Arginine is the residue that stands out on this target. One on a helix sits at the centre of the site, and the starting design meets it with an aromatic ring, a hydrogen bond and an acid. The target is a CARD domain-containing protein from Percomorphaceae, a large group of fishes, and the chain shown may be only one domain of it. The binder is an antibody Fv, with its heavy chain marked H: and its light chain L:. Both are numbered straight along the sequence, not by an antibody scheme. Structures and binding effects alike are a structure model's reasonable guesses; nothing here was measured.

Target: MSRLLTVRSQFIERVSEPVLNKLLDKLLQQRVINDQEMESVRSQQSRADKARDVMDTVRRKGREARLLLIAALCEEDRCLSTELNLNEDRLGKSL

Starting design: VH: EVQLVESGGGLVQPGGSLRLSCAASGFDIDDYYMHWVRQAPGKGLEWVAYINPDFGEIYYADSVKGRFTISADTSKNTAYLQMNSLRAEDTAVYYCAREQPLDFYPGIAYWGQGTLVTVSS VL: DIQMTQSPSSLSASVGDRVTITCRASQSIGSFLAWYQQKPGKAPKLLIYSSTRLQSGVPSRFSGSRSGTDFTLTISSLQPEDFATYYCQQTLFDEHTFGQGTKVEIK

A model of the two together, with the target as the first chain:
């Protein structure tokens, strides 16, 4: 399975609500998600459920959507993306 | 050692069919994005299709959609390109290729030697 | 449909020259661009992925950069083995479009 699937539980547990809101804004702007999907995420009661809904929606939408989520996360939360091994390899190491 | 060996190329008349095979060794094809990329004689590279068996994801270039079918037989560790309704413009060397690990860093790092398909009356 | 436009289509250069090849995407692709080298009769070789990341085993004289939808491959000091055709490829959208190629020839 993809690296995004292997980090799903860590994303859900650790992403903050402010970062999640920024991710949602980027995903909507890039047309990765539509207004109905945005509203579905917003209707969730907890931060974890919102994170779960985002991840599972993006995972179902195909490769392009998954790449855009990863890129957005790397821009908005470098600490988390580093801990999840999502950053680029320009440091000369895998991680 | 990662190896990709294409076979099945040859001469075919317009409107005919061919099935290309890509035998993979050194890795399990169900874990990776596998591609077909073609190059007409004296021309540039043209992406044709990809498959990821784990995700069940398949995509085609517009130029081949509806005529070509990419598939994988994971028990034989082999990818296939079924080419139907062939046209002269499909004449090319066809490469089987594998992305580097994981889909977060797309890039085609491993290539076969290519198999020539010639579509001519 | 996304278009990838390389320039120049060919160039002549001498060993030791700094060579710059550009690739422009018709729409935003983020950093999702790869560069390949191809010599006659051979399969392509991946040089750069994610617009700036050097593939393992590729000499450090190769580098990639991005400014918006404009991407650049630079060879800082051209070597005899670098005379080849170079291709960019966008890797974001599912139809993984290549540029038309840039042939680098000996002057």
């Amino acid at each position: 399975m993809s690296r995004l699937l292997t980090v799903r539980s860590q994303f859900i547990e650790r992403v903050s609500e402010p970062v999640l809101n920024k991710l949602l804004d980027k995903l909507l702007q890039q047309r990765v998600i539509n207004d109905q999907e945005m509203e579905s995420v917003r209707s969730q009661q907890s931060r974890a459920d919102k994170a779960r809904d985002v991840m599972d929606t993006v995972r179902r939408k195909g490769r392009e959507a998954r790449l855009l989520l990863i890129a957005a996360l790397c821009e908005e939360d470098r600490c988390l993306s580093t801990e999840l091994n999502l950053n680029e390899d320009r440091l000369g190491k895998s991680l | 050692e990662v190896q990709l060996v294409e076979s099945g190329g040859g001469l075919v008349q317009p409107g005919g069919s061919l099935r290309l095979s890509c035998a993979a060794s050194g890795f399990d094809i169900d874990d990776y994005y596998m591609h077909w990329v073609r190059q007409a004689p004296g021309k540039g590279l043209e992406w044709v299709a990809y498959i990821n068996p784990d995700f069940g994801e398949i995509y085609y270039a517009d130029s081949v959609k509806g005529r070509f079918t990419i598939s994988a037989d994971t028990s034989k560790n082999t990818a296939y390109l079924q080419m139907n309704s062939l046209r002269a413009e499909d004449t090319a060397v066809y490469y089987c290729a594998r992305e580097q690990p994981l889909d977060f860093y797309p890039g085609i790092a491993y290539w076969g030697q290519g198999t020539l398909v010639t579509v001519s009356s | 449909d996304i278009q990838m436009t390389q320039s120049p289509s060919s160039l002549s250069a001498s060993v030791g020259d700094r060579v710059t090849i550009t690739c422009r995407a018709s729409q935003s692709i983020g950093s999702f661009l790869a560069w390949y080298q191809q010599k006659p009769g051979k399969a392509p070789k991946l040089l750069i992925y994610s617009s700036t990341r050097l593939q393992s085993g590729v000499p450090s004289r190769f580098s990639g950069s991005r400014s918006g939808t404009d991407f650049t491959l630079t060879i800082s000091s051209l070597q005899p083995e670098d005379f080849a055709t170079y291709y960019c490829q966008q890797t974001l959208f599912d139809e993984h479009t290549f540029g038309q190629g840039t042939k680098v020839e000996i002057k």

The central arginine is target Arg66. H:Glu57 forms a salt bridge with it, H:Tyr33 hydrogen-bonds to it, and H:Phe55 packs against it. Nearby, H:Glu99 pairs with target Arg63, while H:Phe104 packs on Arg3, Leu4 and Ile70. The light chain covers Leu67, Leu68 and Ala71 with L:Phe32 and L:Leu92. Each design below was compared with the best one so far, called the reference.

### Design 1: L:R53F

This edit put an aromatic ring in CDR-L2 in place of a positive charge. As a result of L:R53F, affinity toward the target was predicted to be neither gained nor lost, so the reference stayed as it was. L:Arg53 had formed a salt bridge with target Glu88; L:Phe53 packed on that same residue instead, and H:Tyr105 picked up packing on Leu86. The new packing may have made up for the lost charge pair.

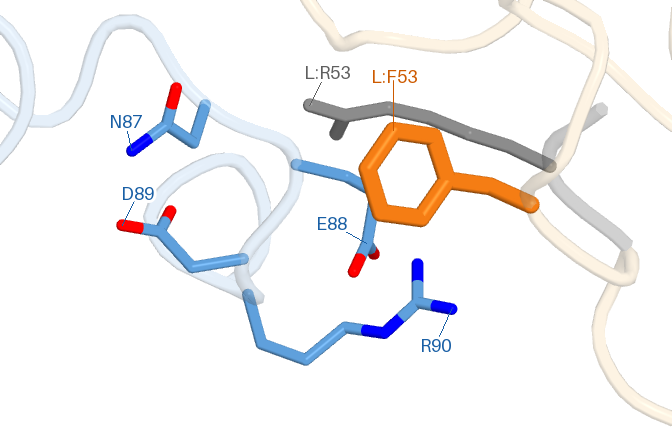
Close-up of L:R53F with target Asn87, Glu88, Asp89 and Arg90; the old side chain is gray, the new one orange and the target's residues blue. Here and below, any dashes link polar atoms that lie close in one sampled model; the text counts only contacts that most of the models share.

### Design 2: L:F93P

This edit replaced an aromatic ring in CDR-L3 with proline. The L:F93P variant's affinity for the target was estimated to be far lower than that of the reference, which was kept. L:Phe93 had packed on target Glu64. With proline there, the model could not settle on a convincing placement for the binder, so there are no new contacts to read. Proline is smaller and has no aromatic ring, which probably contributed.

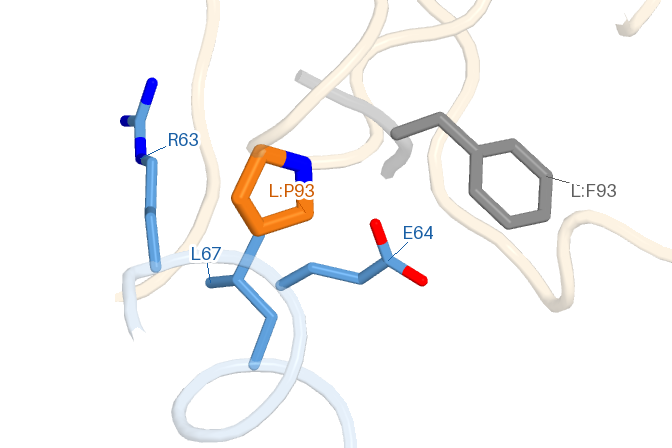
Close-up of L:F93P, laid onto the earlier design's pose, with target Arg63, Glu64 and Leu67.

### Design 3: H:E57T

Here an acid in CDR-H2 became a small, neutral, polar residue. Under H:E57T, predicted affinity for the target went down steeply, and the edit was dropped. H:Glu57 had formed the salt bridge with target Arg66. Threonine has no charge to offer that arginine, which is the likely reason, though the model gave no reliable pose for the variant.

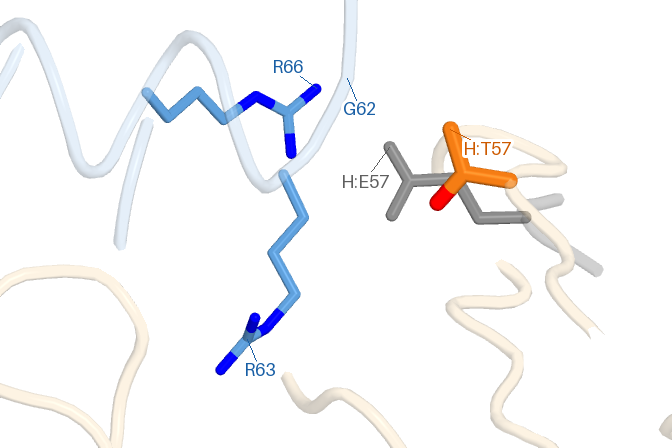
Close-up of H:E57T with target Gly62, Arg63 and Arg66.

### Design 4: H:Y33R

This edit swapped a CDR-H1 tyrosine for arginine. Once H:Y33R was in the sequence, affinity was predicted to be far lower, and the reference stood. H:Tyr33 had packed on target Arg63 and hydrogen-bonded to Arg66. A positive charge beside two arginines would be expected to repel them. Again, no trustworthy pose came out to show where the new side chain would go.

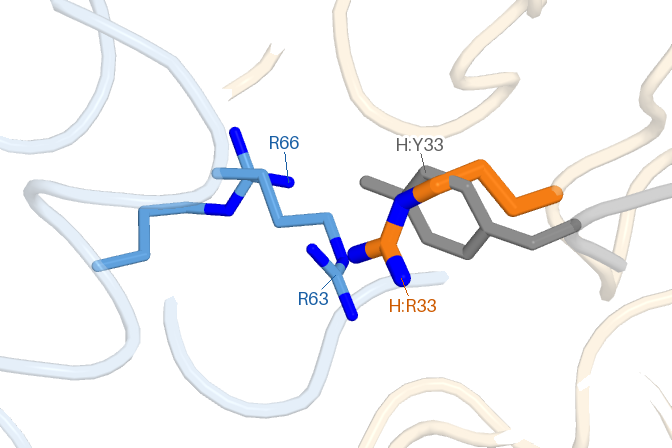
Close-up of H:Y33R with target Arg63 and Arg66.

### Design 5: H:F104K

This edit turned a large aromatic residue in CDR-H3 into a charged lysine. Binding after H:F104K was predicted to be about the same, and the reference did not change. H:Phe104 had packed on target Arg3, Leu4 and Ile70, whereas H:Lys104 made no lasting contact. H:Glu99 and H:Pro106 also lost their contacts with Arg63. In exchange, H:Tyr50 packed on Arg63, the backbone of L:Thr91 hydrogen-bonded to it, and H:Leu102 packed on Ser2. These gains may have offset the losses.

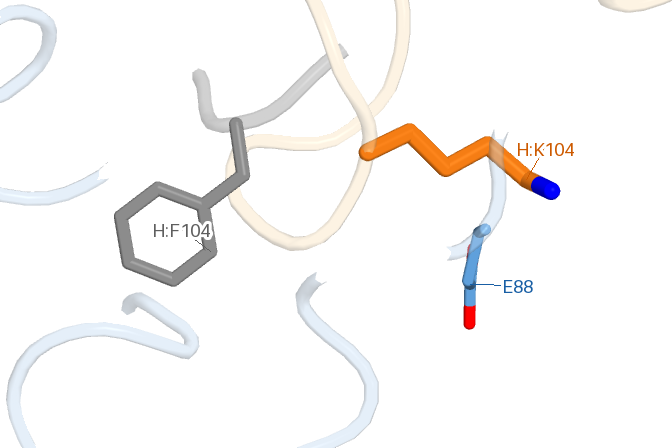
Close-up of H:F104K, with the old binder laid onto the new pose, and target Glu88.

### Design 6: L:R53S

Position 53 of CDR-L2 came up again, this time with a small polar residue. After L:R53S, the binder was expected to hold on to the target about as tightly as the reference did, so nothing was carried forward. The salt bridge between L:Arg53 and target Glu88 disappeared, and L:Ser53 made only slight contact with that residue. H:Tyr105 gained packing on Leu86, as it had with phenylalanine at this position. The charge pair with Glu88 seems to count for little in the prediction.

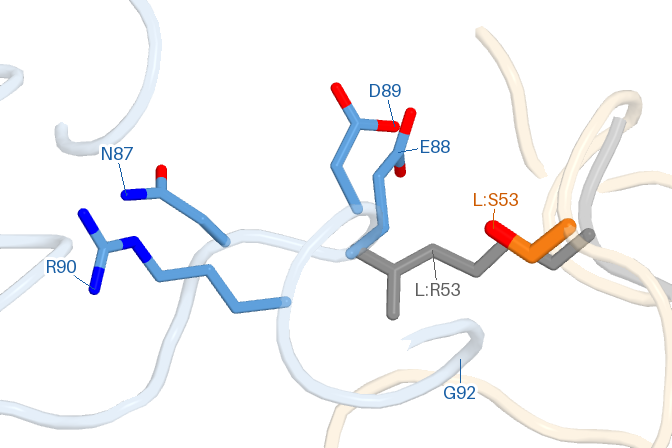
Close-up of L:R53S with target Asn87, Glu88, Asp89, Arg90 and Gly92.

### Design 7: H:D103E

This edit lengthened an acid in CDR-H3 by one carbon and kept its charge. As a result of H:D103E, affinity toward the target was predicted to be gained, and the edit was carried forward into a new reference. H:Asp103 had only grazed the target. H:Glu103 formed a salt bridge with target Arg66 and hydrogen bonds to Ser2 and the backbone of Arg3, despite lying near the like-charged Asp89. Its neighbours H:Pro101, H:Leu102 and H:Phe104 gained contacts with Leu91, Arg90 and Asp89. The extra reach toward a positive charge is the likeliest reason.

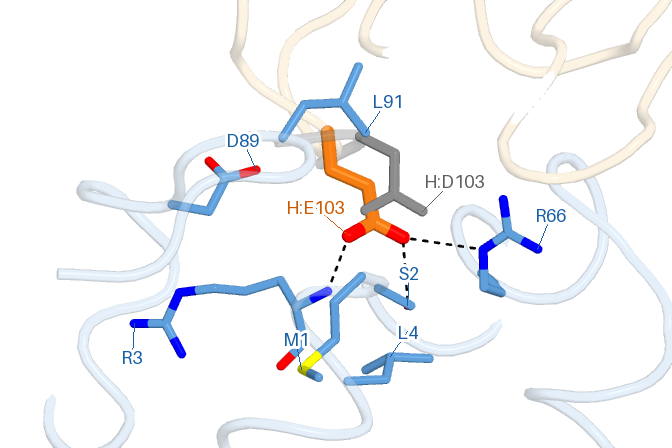
Close-up of H:D103E with target Met1, Ser2, Arg3, Leu4, Arg66, Asp89 and Leu91.

### Design 8: H:F55K

This edit placed a lysine where CDR-H2 had a phenylalanine. The H:F55K variant's affinity for the target was estimated to be close to that of the reference, which kept its phenylalanine. H:Phe55 had packed on target Met1, Ser2, Arg66 and Leu91; H:Lys55 instead sat near the like-charged Arg66. The binder shifted, H:Glu57 lost its hydrogen bond to the backbone of Arg63, and L:Arg53 gained one to the backbone of Asn87. On contacts alone a loss would seem likelier, so the even result isn't well explained.

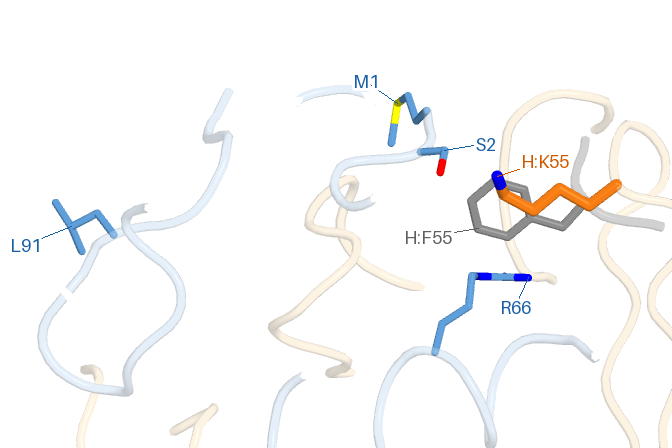
Close-up of H:F55K with target Met1, Ser2, Arg66 and Leu91.

### Design 9: H:P53L

This edit replaced a CDR-H2 proline with leucine. Under H:P53L, predicted affinity for the target went up, and the edit joined H:D103E in the reference. Neither side chain made steady contact with the target. The changes were nearby: H:Asp54 formed a salt bridge with target Arg90, and the backbone of H:Asp31 hydrogen-bonded to the same residue. H:Phe55 gave up its packing on Met1. Leucine may have acted indirectly, by letting the loop settle differently, but the contacts don't prove it.

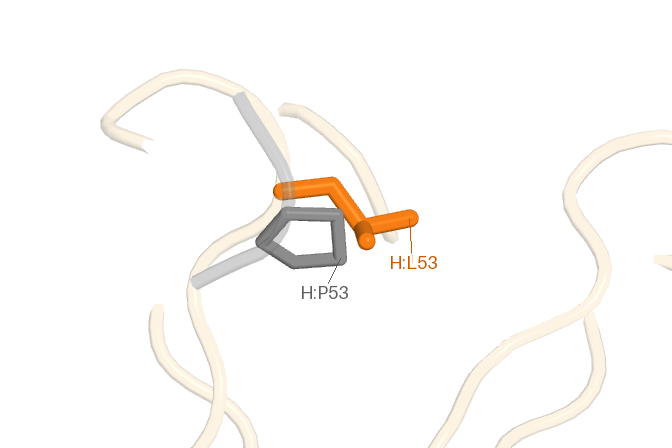
Close-up of H:P53L, with no target residue close enough to be drawn.

### Design 10: H:E103D

This edit put the original, shorter acid back at position 103 and left H:P53L in place. Once H:E103D was in the sequence, affinity was predicted to be lower, so glutamate stayed. H:Glu103 had bonded to target Ser2, Arg66 and the backbone of Arg3. H:Asp103 paired with Arg3 instead, and the salt bridge between H:Asp54 and Arg90 was lost as well. Aspartate is probably too short to keep the hold on Arg66.

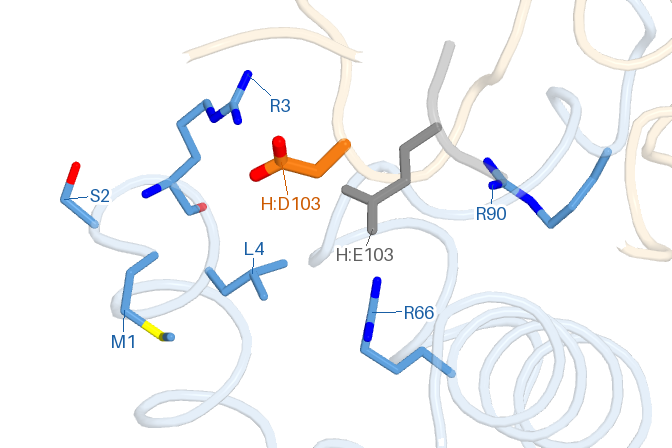
Close-up of H:E103D with target Met1, Ser2, Arg3, Leu4, Arg66 and Arg90.

### Design 11: H:E99D

Another CDR-H3 glutamate was shortened to aspartate. Binding after H:E99D was predicted to be far weaker, and the edit was dropped. The salt bridge with target Arg63 survived, so charge alone was not enough. The binder shifted, and both H:Asp31 and H:Asp54 lost their contacts with Arg90. The shorter side chain may have drawn the binder out of place to keep its pairing.

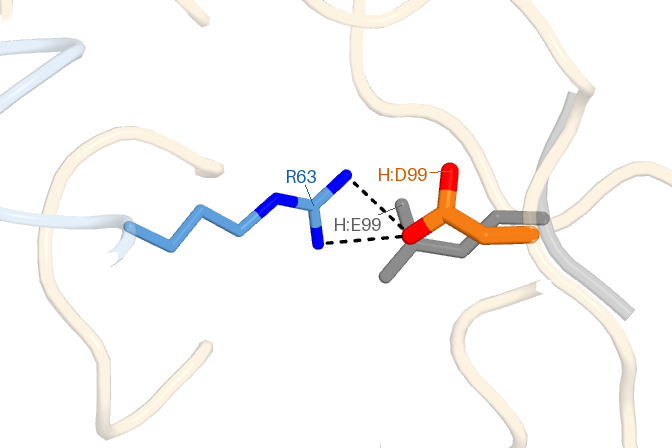
Close-up of H:E99D with target Arg63.

### Design 12: L:G30Y

This edit added a large aromatic side chain in CDR-L1, where glycine had touched nothing. After L:G30Y, the binder was expected to hold on to the target about as tightly as the reference did, and glycine was kept. L:Tyr30 packed on target Leu68, Ala71 and Glu75, and the light chain's own L:Arg66 paired with Glu75. H:Leu102 lost its packing on Leu95. More contact did not translate into a predicted gain.

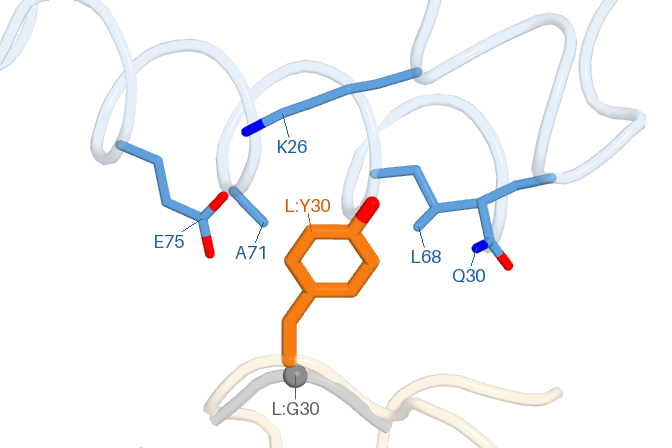
Close-up of L:G30Y with target Lys26, Gln30, Leu68, Ala71 and Glu75.

### Design 13: H:E57D

Position 57 of CDR-H2 was tried with the shorter acid. As a result of H:E57D, affinity toward the target was predicted to be lost, and glutamate stayed. H:Asp57 kept the salt bridge with target Arg66 but lost the hydrogen bond to the backbone of Arg63. The contacts with Arg90 went too, while H:Tyr105 and L:Arg53 gained packing on Glu88. Here too, the shorter reach is a plausible cause.

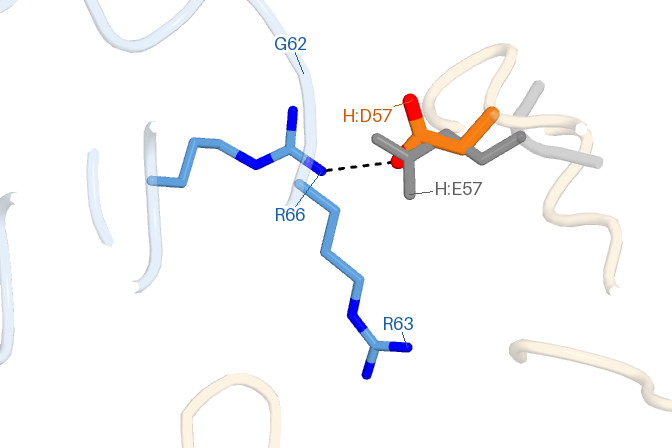
Close-up of H:E57D with target Gly62, Arg63 and Arg66.

### Design 14: H:Y105D

This edit exchanged a CDR-H3 tyrosine for a small acid. The H:Y105D variant's affinity for the target was estimated to be lower than that of the reference, which was retained. H:Tyr105 had packed on target Asn87 and hydrogen-bonded to it; H:Asp105 held nothing steadily. The binder shifted and its contacts with Arg90 were lost. Losing the aromatic surface probably mattered.

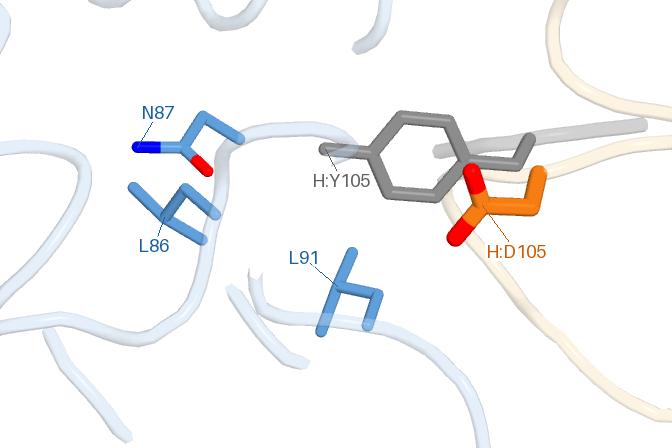
Close-up of H:Y105D with target Leu86, Asn87 and Leu91.

### Design 15: H:F55A

Position 55 of CDR-H2 was cut back to a methyl group. Under H:F55A, predicted affinity for the target went down, and phenylalanine stayed. H:Phe55 had packed on target Ser2 and Arg66, but H:Ala55 reached neither, and the contacts of H:Asp31 and H:Asp54 with Arg90 also vanished. Alanine is likely too small to fill the space.

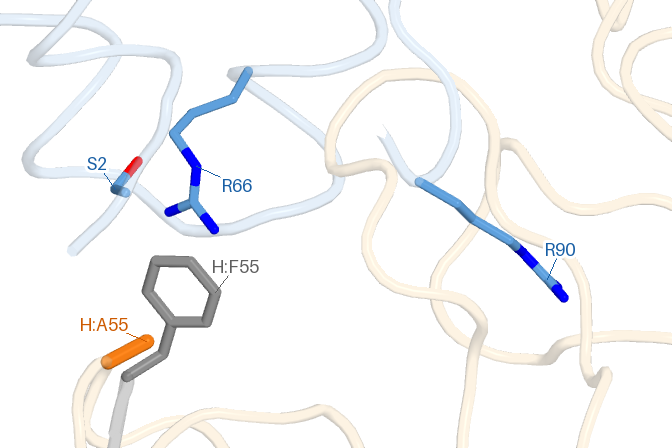
Close-up of H:F55A with target Ser2, Arg66 and Arg90.

### The overall best

The best design carried two edits, H:D103E and H:P53L. It was predicted to bind far better than the starting design, with moderate confidence in its interface.

Final design: VH: EVQLVESGGGLVQPGGSLRLSCAASGFDIDDYYMHWVRQAPGKGLEWVAYINLDFGEIYYADSVKGRFTISADTSKNTAYLQMNSLRAEDTAVYYCAREQPLEFYPGIAYWGQGTLVTVSS VL: DIQMTQSPSSLSASVGDRVTITCRASQSIGSFLAWYQQKPGKAPKLLIYSSTRLQSGVPSRFSGSRSGTDFTLTISSLQPEDFATYYCQQTLFDEHTFGQGTKVEIK

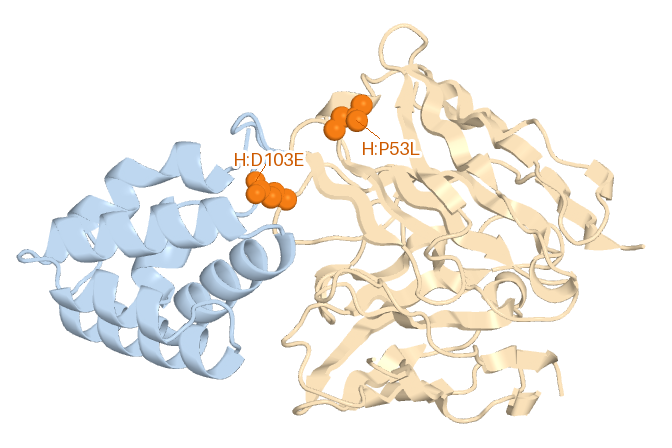
The whole final complex, with the target pale blue, the binder pale orange and the side chains that differ from the start as orange spheres.

### What this target wants from a binder

The predictions favor acids long enough to reach the target's arginines. Glutamate did better than aspartate at H:57, H:99 and H:103, even where the shorter acid kept a salt bridge. At H:57, losing the charge altogether looked worse still. Arginine at H:33 fared badly, so tyrosine is the safer choice beside Arg63 and Arg66.

Aromatic residues are favored at H:105 and L:93, though each was tested with only one replacement. H:55 is less clear: alanine looked worse than phenylalanine, but lysine, tried before H:P53L was added, came out even. H:104 also tolerated lysine in the starting design, despite all the packing its phenylalanine made.

L:53 appears free to vary, and filling L:30 brought no predicted benefit. Leucine at H:53 is favored for reasons the contacts only hint at. The salt bridge between H:Asp54 and Arg90 appeared with that edit and was missing from every later design that looked weaker, so it is worth preserving, though that pattern doesn't prove it drives binding. What to avoid, on these predictions, is shortening the key glutamates, placing positive charge at H:33, or judging an edit by its contact gains alone.